Changing a minibinder against a BadM/Rrf2 family regulator

Our target was a BadM/Rrf2 family transcriptional regulator from Eubacteriales, possibly just one domain of it.

Target sequence: MRISTRGRYGLRAIVDLAVYSKGGYTALNSIAERQGISEKYLEQVFNALKKAGMVKSVKGSRGGYILACDSASTTVGDVLRVLEGELSVVEPSQKETGMQDAMEKFLEKNVWSKINDRINSVLNSITIEDLVNEYRKMMEASSLIYYI

Starting minibinder: SAEAADDAQYSEMLLDDLQYGTIDPREGRRELRKALRRMRGEDPDAVAGEDLADDLADIKEELRRRAQ

Predicted starting complex, target first:
Amino acid sequence: MRISTRGRYGLRAIVDLAVYSKGGYTALNSIAERQGISEKYLEQVFNALKKAGMVKSVKGSRGGYILACDSASTTVGDVLRVLEGELSVVEPSQKETGMQDAMEKFLEKNVWSKINDRINSVLNSITIEDLVNEYRKMMEASSLIYYI
Amino acid sequence: SAEAADDAQYSEMLLDDLQYGTIDPREGRRELRKALRRMRGEDPDAVAGEDLADDLADIKEELRRRAQ
């Protein structure tokens, strides 16, 4: 399975927004700088997330956004579906030979679709809030170790 | 320049999106054309050709130059 650059960078960006929001908006260029992602690319990604209701732009700010979804109920799977569409382990066959391989269909049903279901189950079980909490714990632990 | 470096990265990410079908092809082509023109110091909104293949080749050549 391959998660696209759009999915990977988009997930990093929305989690960064959720982690570093401090009761107000987060400037898009701050996210771009922290994550090493093109600001123009983040504009495209955040436009998609805004259309889906996951973020909201702040009028009058220069590329400022706030989280507009409930992080406790918004999953990684939800974010990836907005940015990439359906996730699949195996790309659909593009060969049109006029015949179908019965073994291929058998393996699709009995192997590949089951793997897809497990992957989607995992992605749908991880919330944005879970990631924010775990990231903050990790950062706090690193800071404590540094000062001890 | 920082703007040119941003457009180079933007173009690479847009090319990936076009490859995986995660962006509308017309929107992706338009944004690539704008980025190429900005990297060349041209007006990003100027009329561009409709030939995506020519635009993609130009983008790839410009990105190669900046990587050197």
């Amino acid at each position: 399975m391959r998660i696209s650059t759009r999915g990977r960078y988009g997930l990093r960006a929305i989690v960064d927004l959720a982690v570093y929001s401090k009761g107000g908006y987060t400037a898009l260029n701050s996210i771009a700088e922290r994550q090493g992602i093109s600001e123009k690319y983040l504009e495209q990604v955040f436009n998609a997330l805004k259309k889906a209701g996951m973020v909201k732009s702040v009028k009058g700010s220069r590329g400022g956004y706030i989280l507009a979804c409930d992080s406790a109920s918004t999953t990684v799977g939800d974010v990836l579906r907005v940015l990439e569409g359906e996730l699949s382990v195996v790309e659909p066959s593009q060969k049109e030979t006029g015949m179908q391989d019965a073994m291929e269909k058998f393996l699709e049903k009995n192997v590949w679709s089951k793997i897809n279901d497990r992957i989607n189950s995992v992605l749908n079980s991880i919330t944005i809030e879970d990631l924010v909490n775990e990231y903050r714990k990790m950062m706090e632990a690193s800071s404590l170790i540094y000062y001890i | 320049s920082a703007e040119a470096a941003d457009d180079a990265q933007y173009s690479e990410m847009l090319l990936d999106d076009l490859q995986y079908g995660t962006i509308d092809p017309r929107e992706g082509r338009r944004e690539l054309r704008k980025a190429l023109r900005r990297m060349r110091g041209e007006d990003p909104d100027a009329v561009a050709g409709e030939d995506l293949a020519d635009d993609l080749a130009d983008i790839k050549e410009e990105l190669r130059r900046r990587a050197q």

Every structure and binding outcome here was predicted by computation, and none was measured.

1. We began with Q9M, in the binder's first helix. The starting design had no reliable placement on the target, so we couldn't say what Q9 touched. The variant ranked about the same and was just as hard to place. The starting design remained the parent, the best design so far.

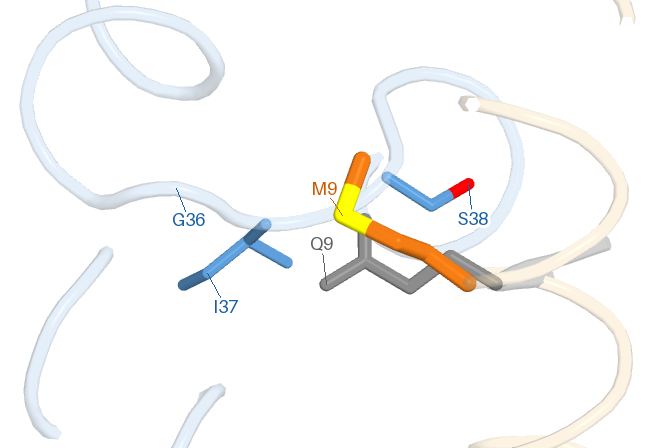
Binder change Q9M near target G36, I37 and S38, with the old side chain gray, the new one orange and target residues blue. Only one of the repeated predictions is pictured each time, with dashes for its possible hydrogen bonds; some don't hold up in repeat predictions, and the text doesn't count them.

2. Next came R38Q, which took a positive charge off the binder's second helix, again with no known contacts. It ranked worse. With neither design settling on the target, we had no structural explanation.

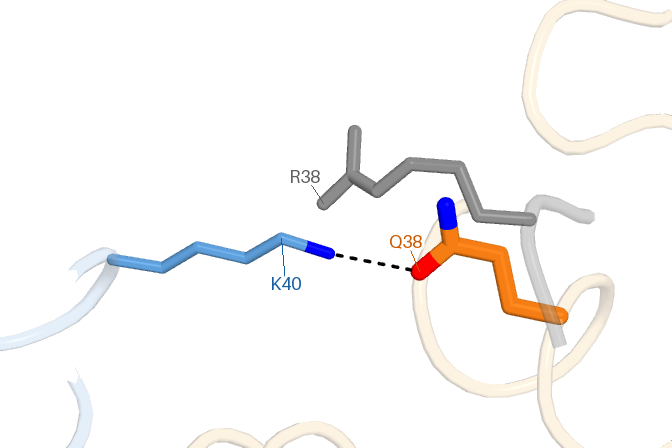
Binder change R38Q near target K40.

3. This variant combined D6L in the first helix with T22V in the following loop, replacing two polar residues of unknown contacts with hydrophobic ones. The pair was predicted to be damaging. The pose stayed uncertain, and we couldn't blame either change individually.

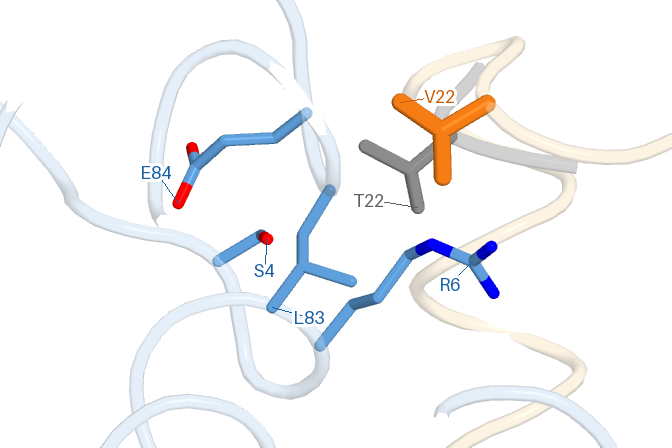
Binder change T22V near target S4, R6, L83 and E84.

4. Y10H put a smaller ring in the first helix, and E27R reversed a charge in the second. Neither old residue had an assignable partner. Together they ranked worse, and no dependable pose emerged to tell us why.

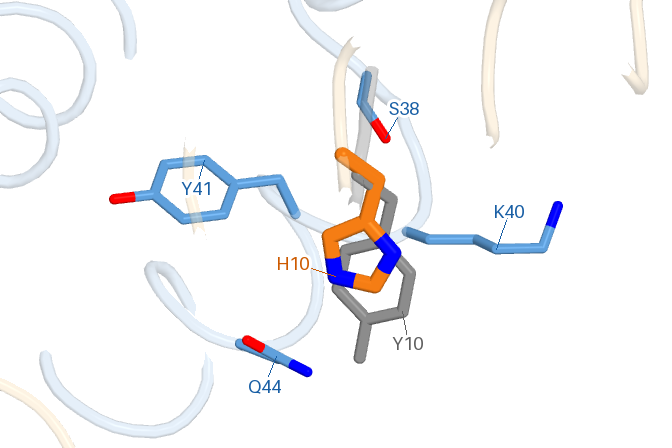
Binder change Y10H near target S38, K40, Y41 and Q44.

5. Y10W enlarged that same ring, while D16L removed an acid farther along the helix, still in a parent we couldn't place. This combination was predicted to diminish binding. It too lacked a clear pose, and the two effects couldn't be separated.

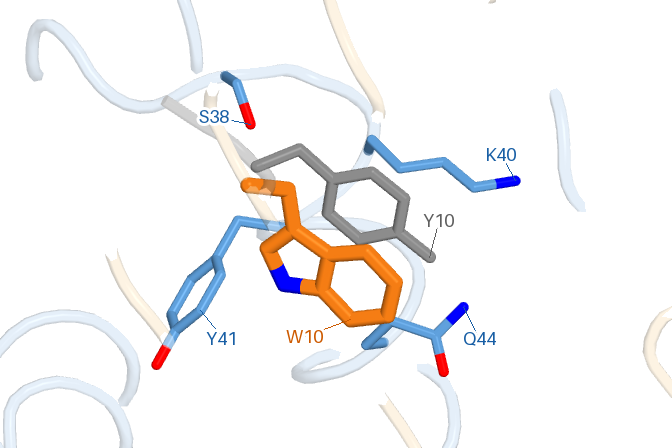
Binder change Y10W near target S38, K40, Y41 and Q44.

6. Then came M13L, also in the first helix, where the methionine's contacts were unknown. The variant ranked better and became the parent. Now we had a credible complex, with L13 resting against the target's Y9 and Y41. Leucine is less flexible than methionine and sits well in helices, so it may have offered those two aromatic rings a better-defined hydrophobic surface.

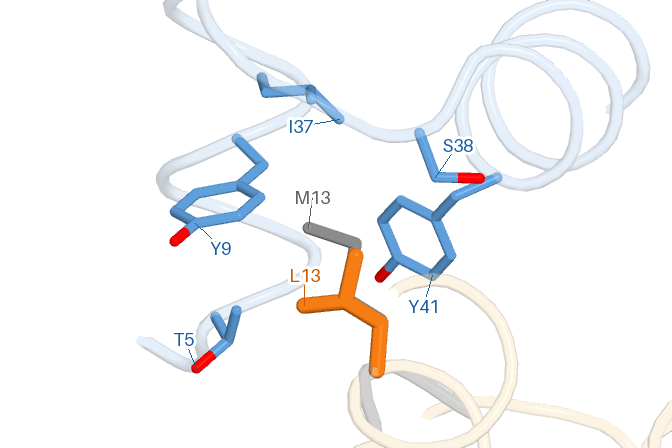
Binder change M13L near target T5, Y9, I37, S38 and Y41.

7. One turn along, we had D17T. The aspartate lay against the target's R6 and Y41, making a salt bridge to the arginine and a hydrogen bond to the tyrosine. The change was predicted to be severely damaging, and the pose became unreliable. Threonine has no charge to offer arginine, and its branching suits a helix poorly, so it probably removed an anchor.

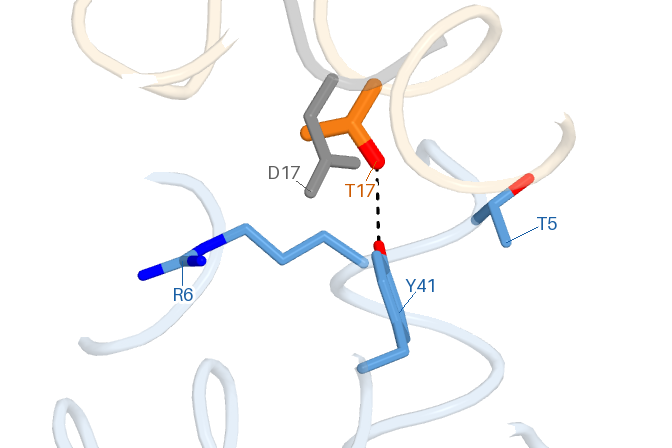
Binder change D17T near target T5, R6 and Y41.

8. E3Y and L13V came together. The binder's E3 had formed a salt bridge with target K40, and L13 had packed against target Y9 and Y41. This variant ranked far worse and could no longer be placed with confidence. Tyrosine can't keep the charge pair, and valine may be too short to reach the rings. Either or both could have been responsible.

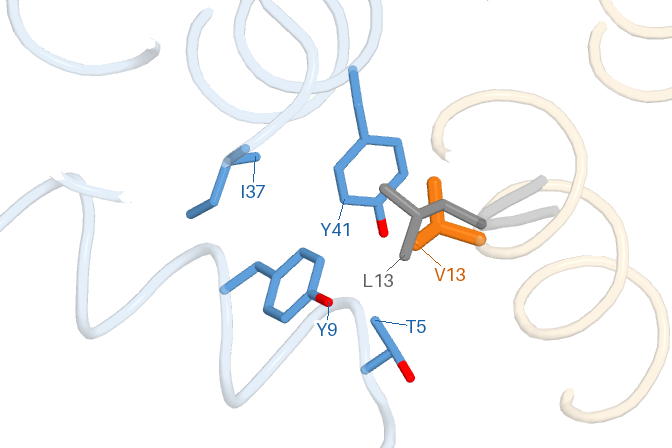
Binder change L13V near target T5, Y9, I37 and Y41.

9. At the end of the first helix, Y20D replaced a tyrosine that leaned on the target's R2. It was predicted to boost binding greatly, and we carried it forward alongside M13L. D20 packed against target S4 and hydrogen-bonded to the backbone of T5. The binder's D16 also came into contact with T5, although its T22 lost a backbone hydrogen bond to target R6. Why might an acid suit this spot? T5 begins a target helix, where exposed backbone NH groups welcome a small, negatively charged acceptor.

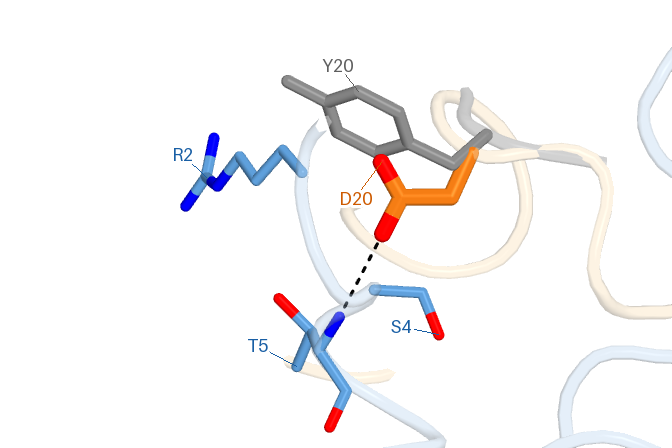
Binder change Y20D near target R2, S4 and T5.

10. D54A took us to the binder's third helix, where the aspartate had no lasting contact with the target. The ranking was essentially unchanged, so the parent stayed. Alanine made no steady contact either, as we might expect away from the interface.

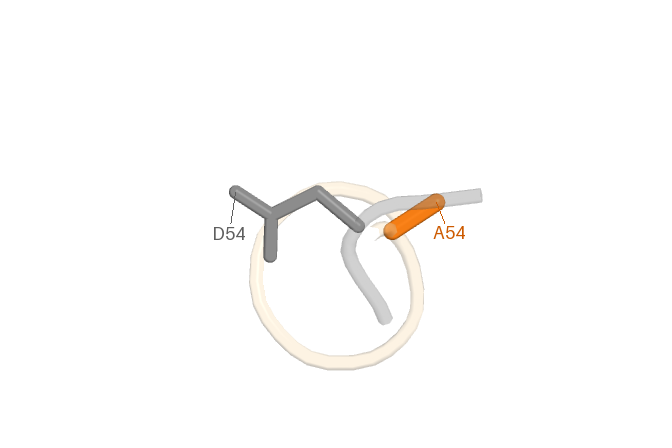
Binder change D54A, with no target residue close enough to draw.

11. D51S removed another acid from that helix, also without a regular partner on the target. It was predicted to be tolerated, with no gain to carry forward. The serine likewise stayed out of the interface.

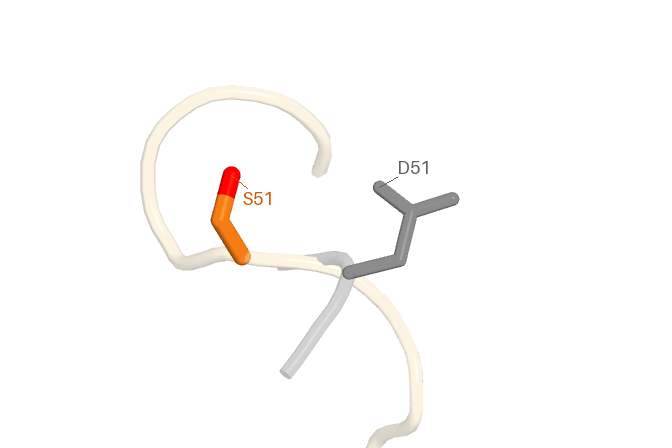
Binder change D51S, with the old binder laid onto the new pose and no target residue close enough to draw.

12. G21L added a side chain in the loop after the first helix, where glycine only grazed the target's L87. The variant ranked far worse, and its placement became uncertain. That faint contact hardly explains the loss. More likely the turn needed a backbone shape that glycine adopts easily, or had no room for leucine.

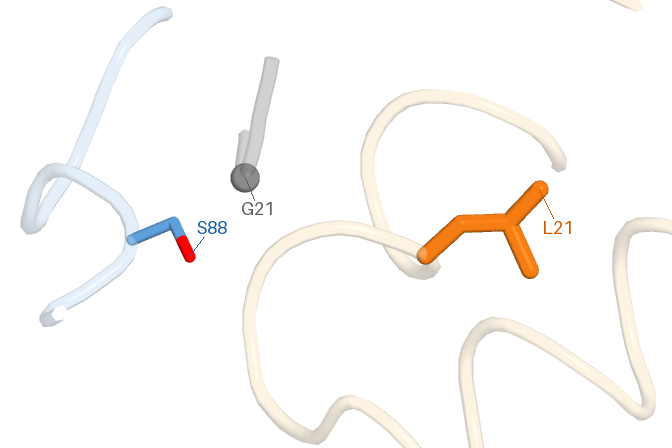
Binder change G21L near target S88, with the variant laid onto the earlier design's pose.

13. With L13D we returned to the leucine lying against target Y9 and Y41. Predicted binding fell sharply, and no trustworthy pose remained. Burying a charge against those rings would be costly. But hydrophobicity alone seemed insufficient, since methionine had ranked below leucine and valine had appeared in a much poorer double variant. Shape probably mattered too.

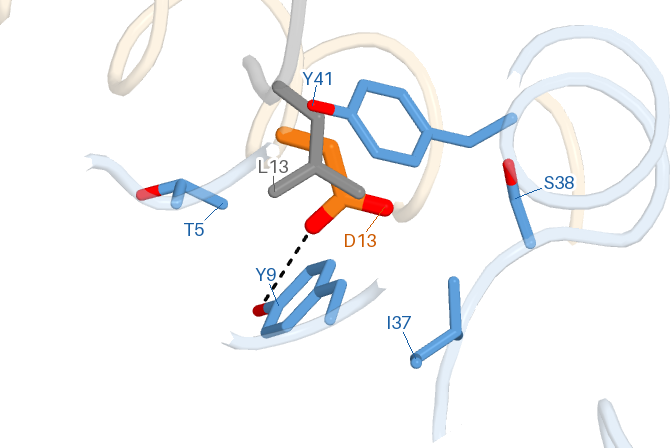
Binder change L13D near target T5, Y9, I37, S38 and Y41.

14. In the second helix, E27Q neutralized a glutamate that just brushed the target's Q44. This ranked level with the parent and wasn't kept. The glutamine did form a hydrogen bond to Q44, but an exposed bond like that may gain little over bonding to water.

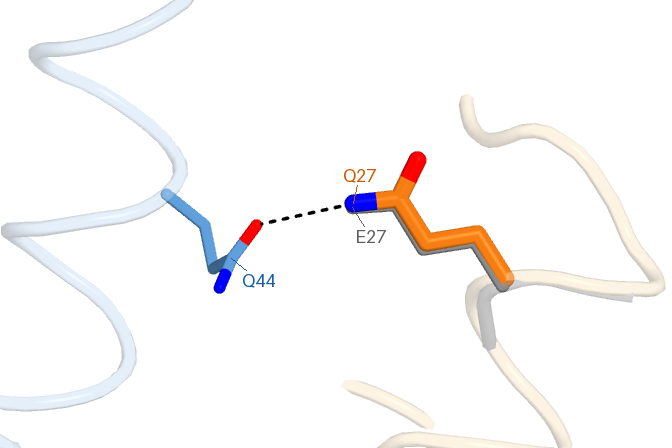
Binder change E27Q near target Q44.

15. T22S removed a methyl group from the loop threonine, which packed against the target's R6 and E84. The change was predicted to diminish binding. Serine still touched R6 but had lost E84, suggesting that the methyl helped fill the space between them. Valine keeps that bulk, but we had seen it only together with D6L, so it couldn't tell us whether the hydroxyl mattered.

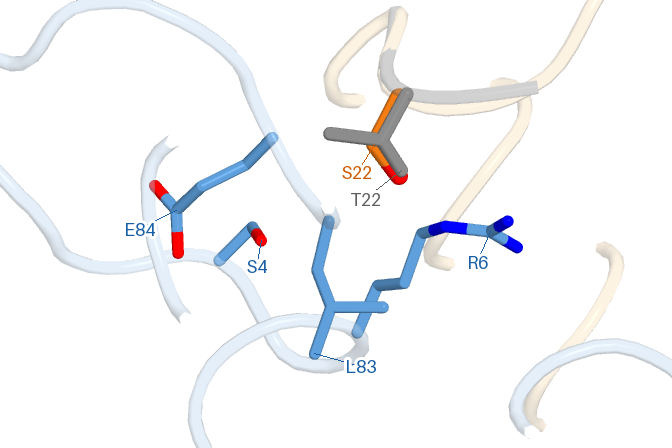
Binder change T22S near target S4, R6, L83 and E84.

16. Now consider D6S. The binder's D6 packed against and hydrogen-bonded to target S38, accepted a hydrogen bond from the E39 backbone, and formed a salt bridge with K40. The variant ranked far worse. Serine kept only a glancing contact with S38, and the binder's D7 no longer packed against K40. The carboxylate had apparently been capping the start of a second target helix while pairing with its lysine, and a short, neutral side chain couldn't do both.

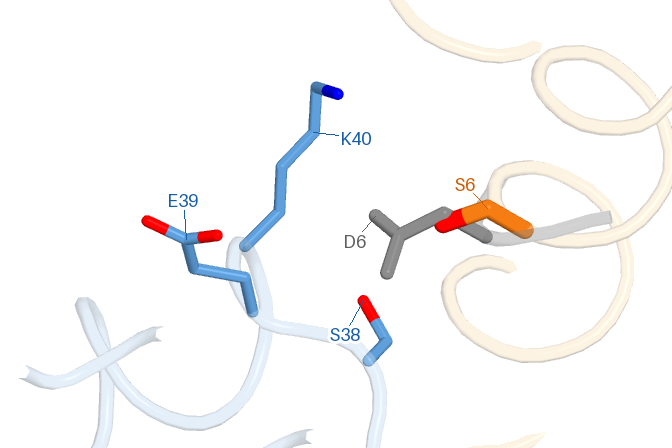
Binder change D6S near target S38, E39 and K40.

17. E27D shortened the glutamate that lightly touched target Q44. It was predicted to be tolerated, and the parent stood. Aspartate held no steady contact at all. So forming a bond here and losing the contact had made equally little difference, which suggested a peripheral position.

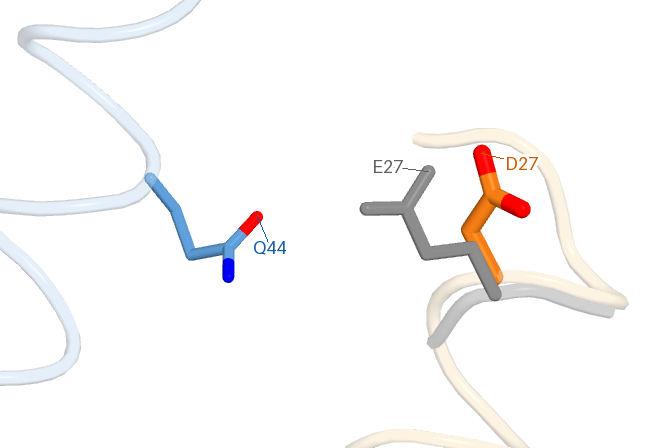
Binder change E27D near target Q44.

18. D6E lengthened the acid that engaged target S38, E39 and K40 by one carbon. It ranked worse, though the drop was smaller than with serine. Glutamate hydrogen-bonded to S38 and to the backbones of E39 and K40, and packed against S38 and E39, while the binder's I23 gained contact with target R6. Yet the salt bridge to K40 was gone, as was the packing of binder D7 on that lysine. The site appeared to need aspartate's reach as well as its charge.

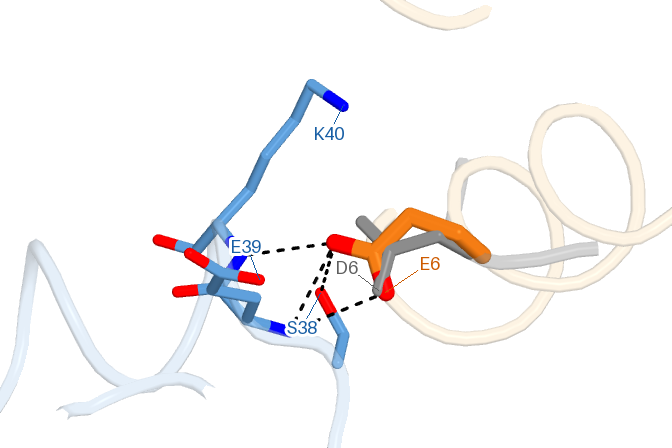
Binder change D6E near target S38, E39 and K40.

19. This variant paired D54A with K60E, both in the third helix, where neither old residue steadily touched the target. The pair was predicted to be advantageous and became the parent. Neither new residue made a lasting contact, but the binder's T22 regained its backbone hydrogen bond to target R6. D54A alone had been neutral, which points to K60E or the combination, though K60E was never tried by itself. The contacts don't show how these distant changes acted.

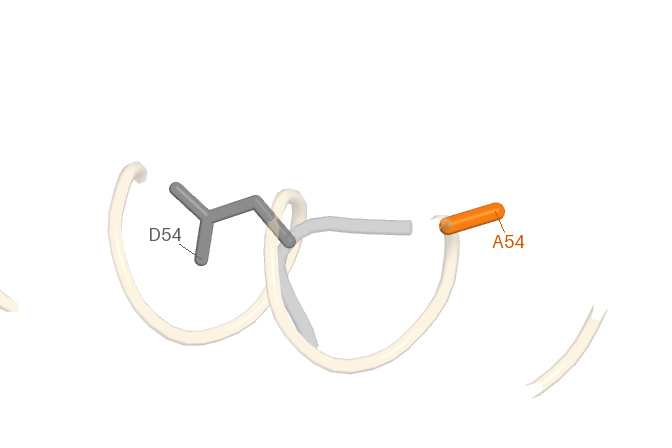
Binder change D54A, with the old binder laid onto the new pose and no target residue close enough to draw.

That last variant was the best overall. It carried M13L, Y20D, D54A and K60E, ranked far better than the start, and had a confidently predicted interface.

Final minibinder: SAEAADDAQYSELLLDDLQDGTIDPREGRRELRKALRRMRGEDPDAVAGEDLAADLADIEEELRRRAQ

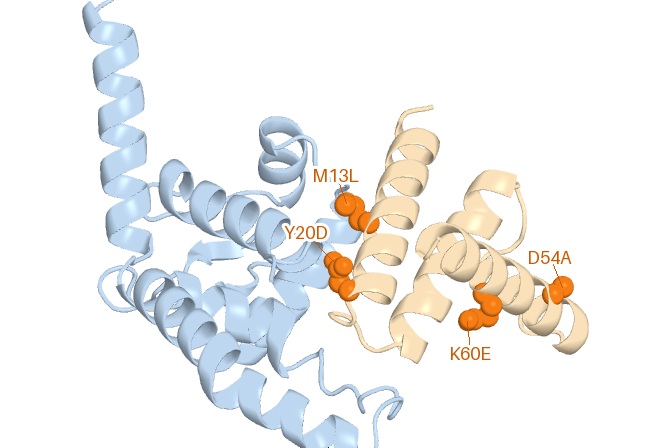
The whole final complex, with the target pale blue, the binder pale orange and side chains that differ from the start as orange spheres.

So what did this target want? The predictions favored a binder helix with a hydrophobic center and acids on either side. At the center was leucine at position 13, against target Y9 and Y41. On one side, aspartate at 6 met the target's S38 to K40 segment, with binder E3 and D7 also pairing with K40. On the other, aspartate at 17 engaged target R6 and Y41, and aspartate at 20 met the T5 backbone. The following loop did best with glycine at 21 and with threonine at 22, against target R6 and E84.

The modelled interface also included binder Q9 bonding to the backbones of target G36 and S38, binder Y10 lying against target K40, Y41 and Q44, and binder D16 bonding to target T5. Their individual contributions weren't established. Binder R38 sat near the like charge of target K40, but its replacement had been tested only before there was a reliable pose.

The predictions argued against a charge at binder position 13, neutral replacements at 6 or 17, a longer acid at 6, tyrosine at 20, bulk at 21 and a smaller residue at 22. Single changes at 27, 51 and 54 made little difference. Above all, they favored short acids placed precisely at the starts of the two target helices, with a well-fitted leucine between them.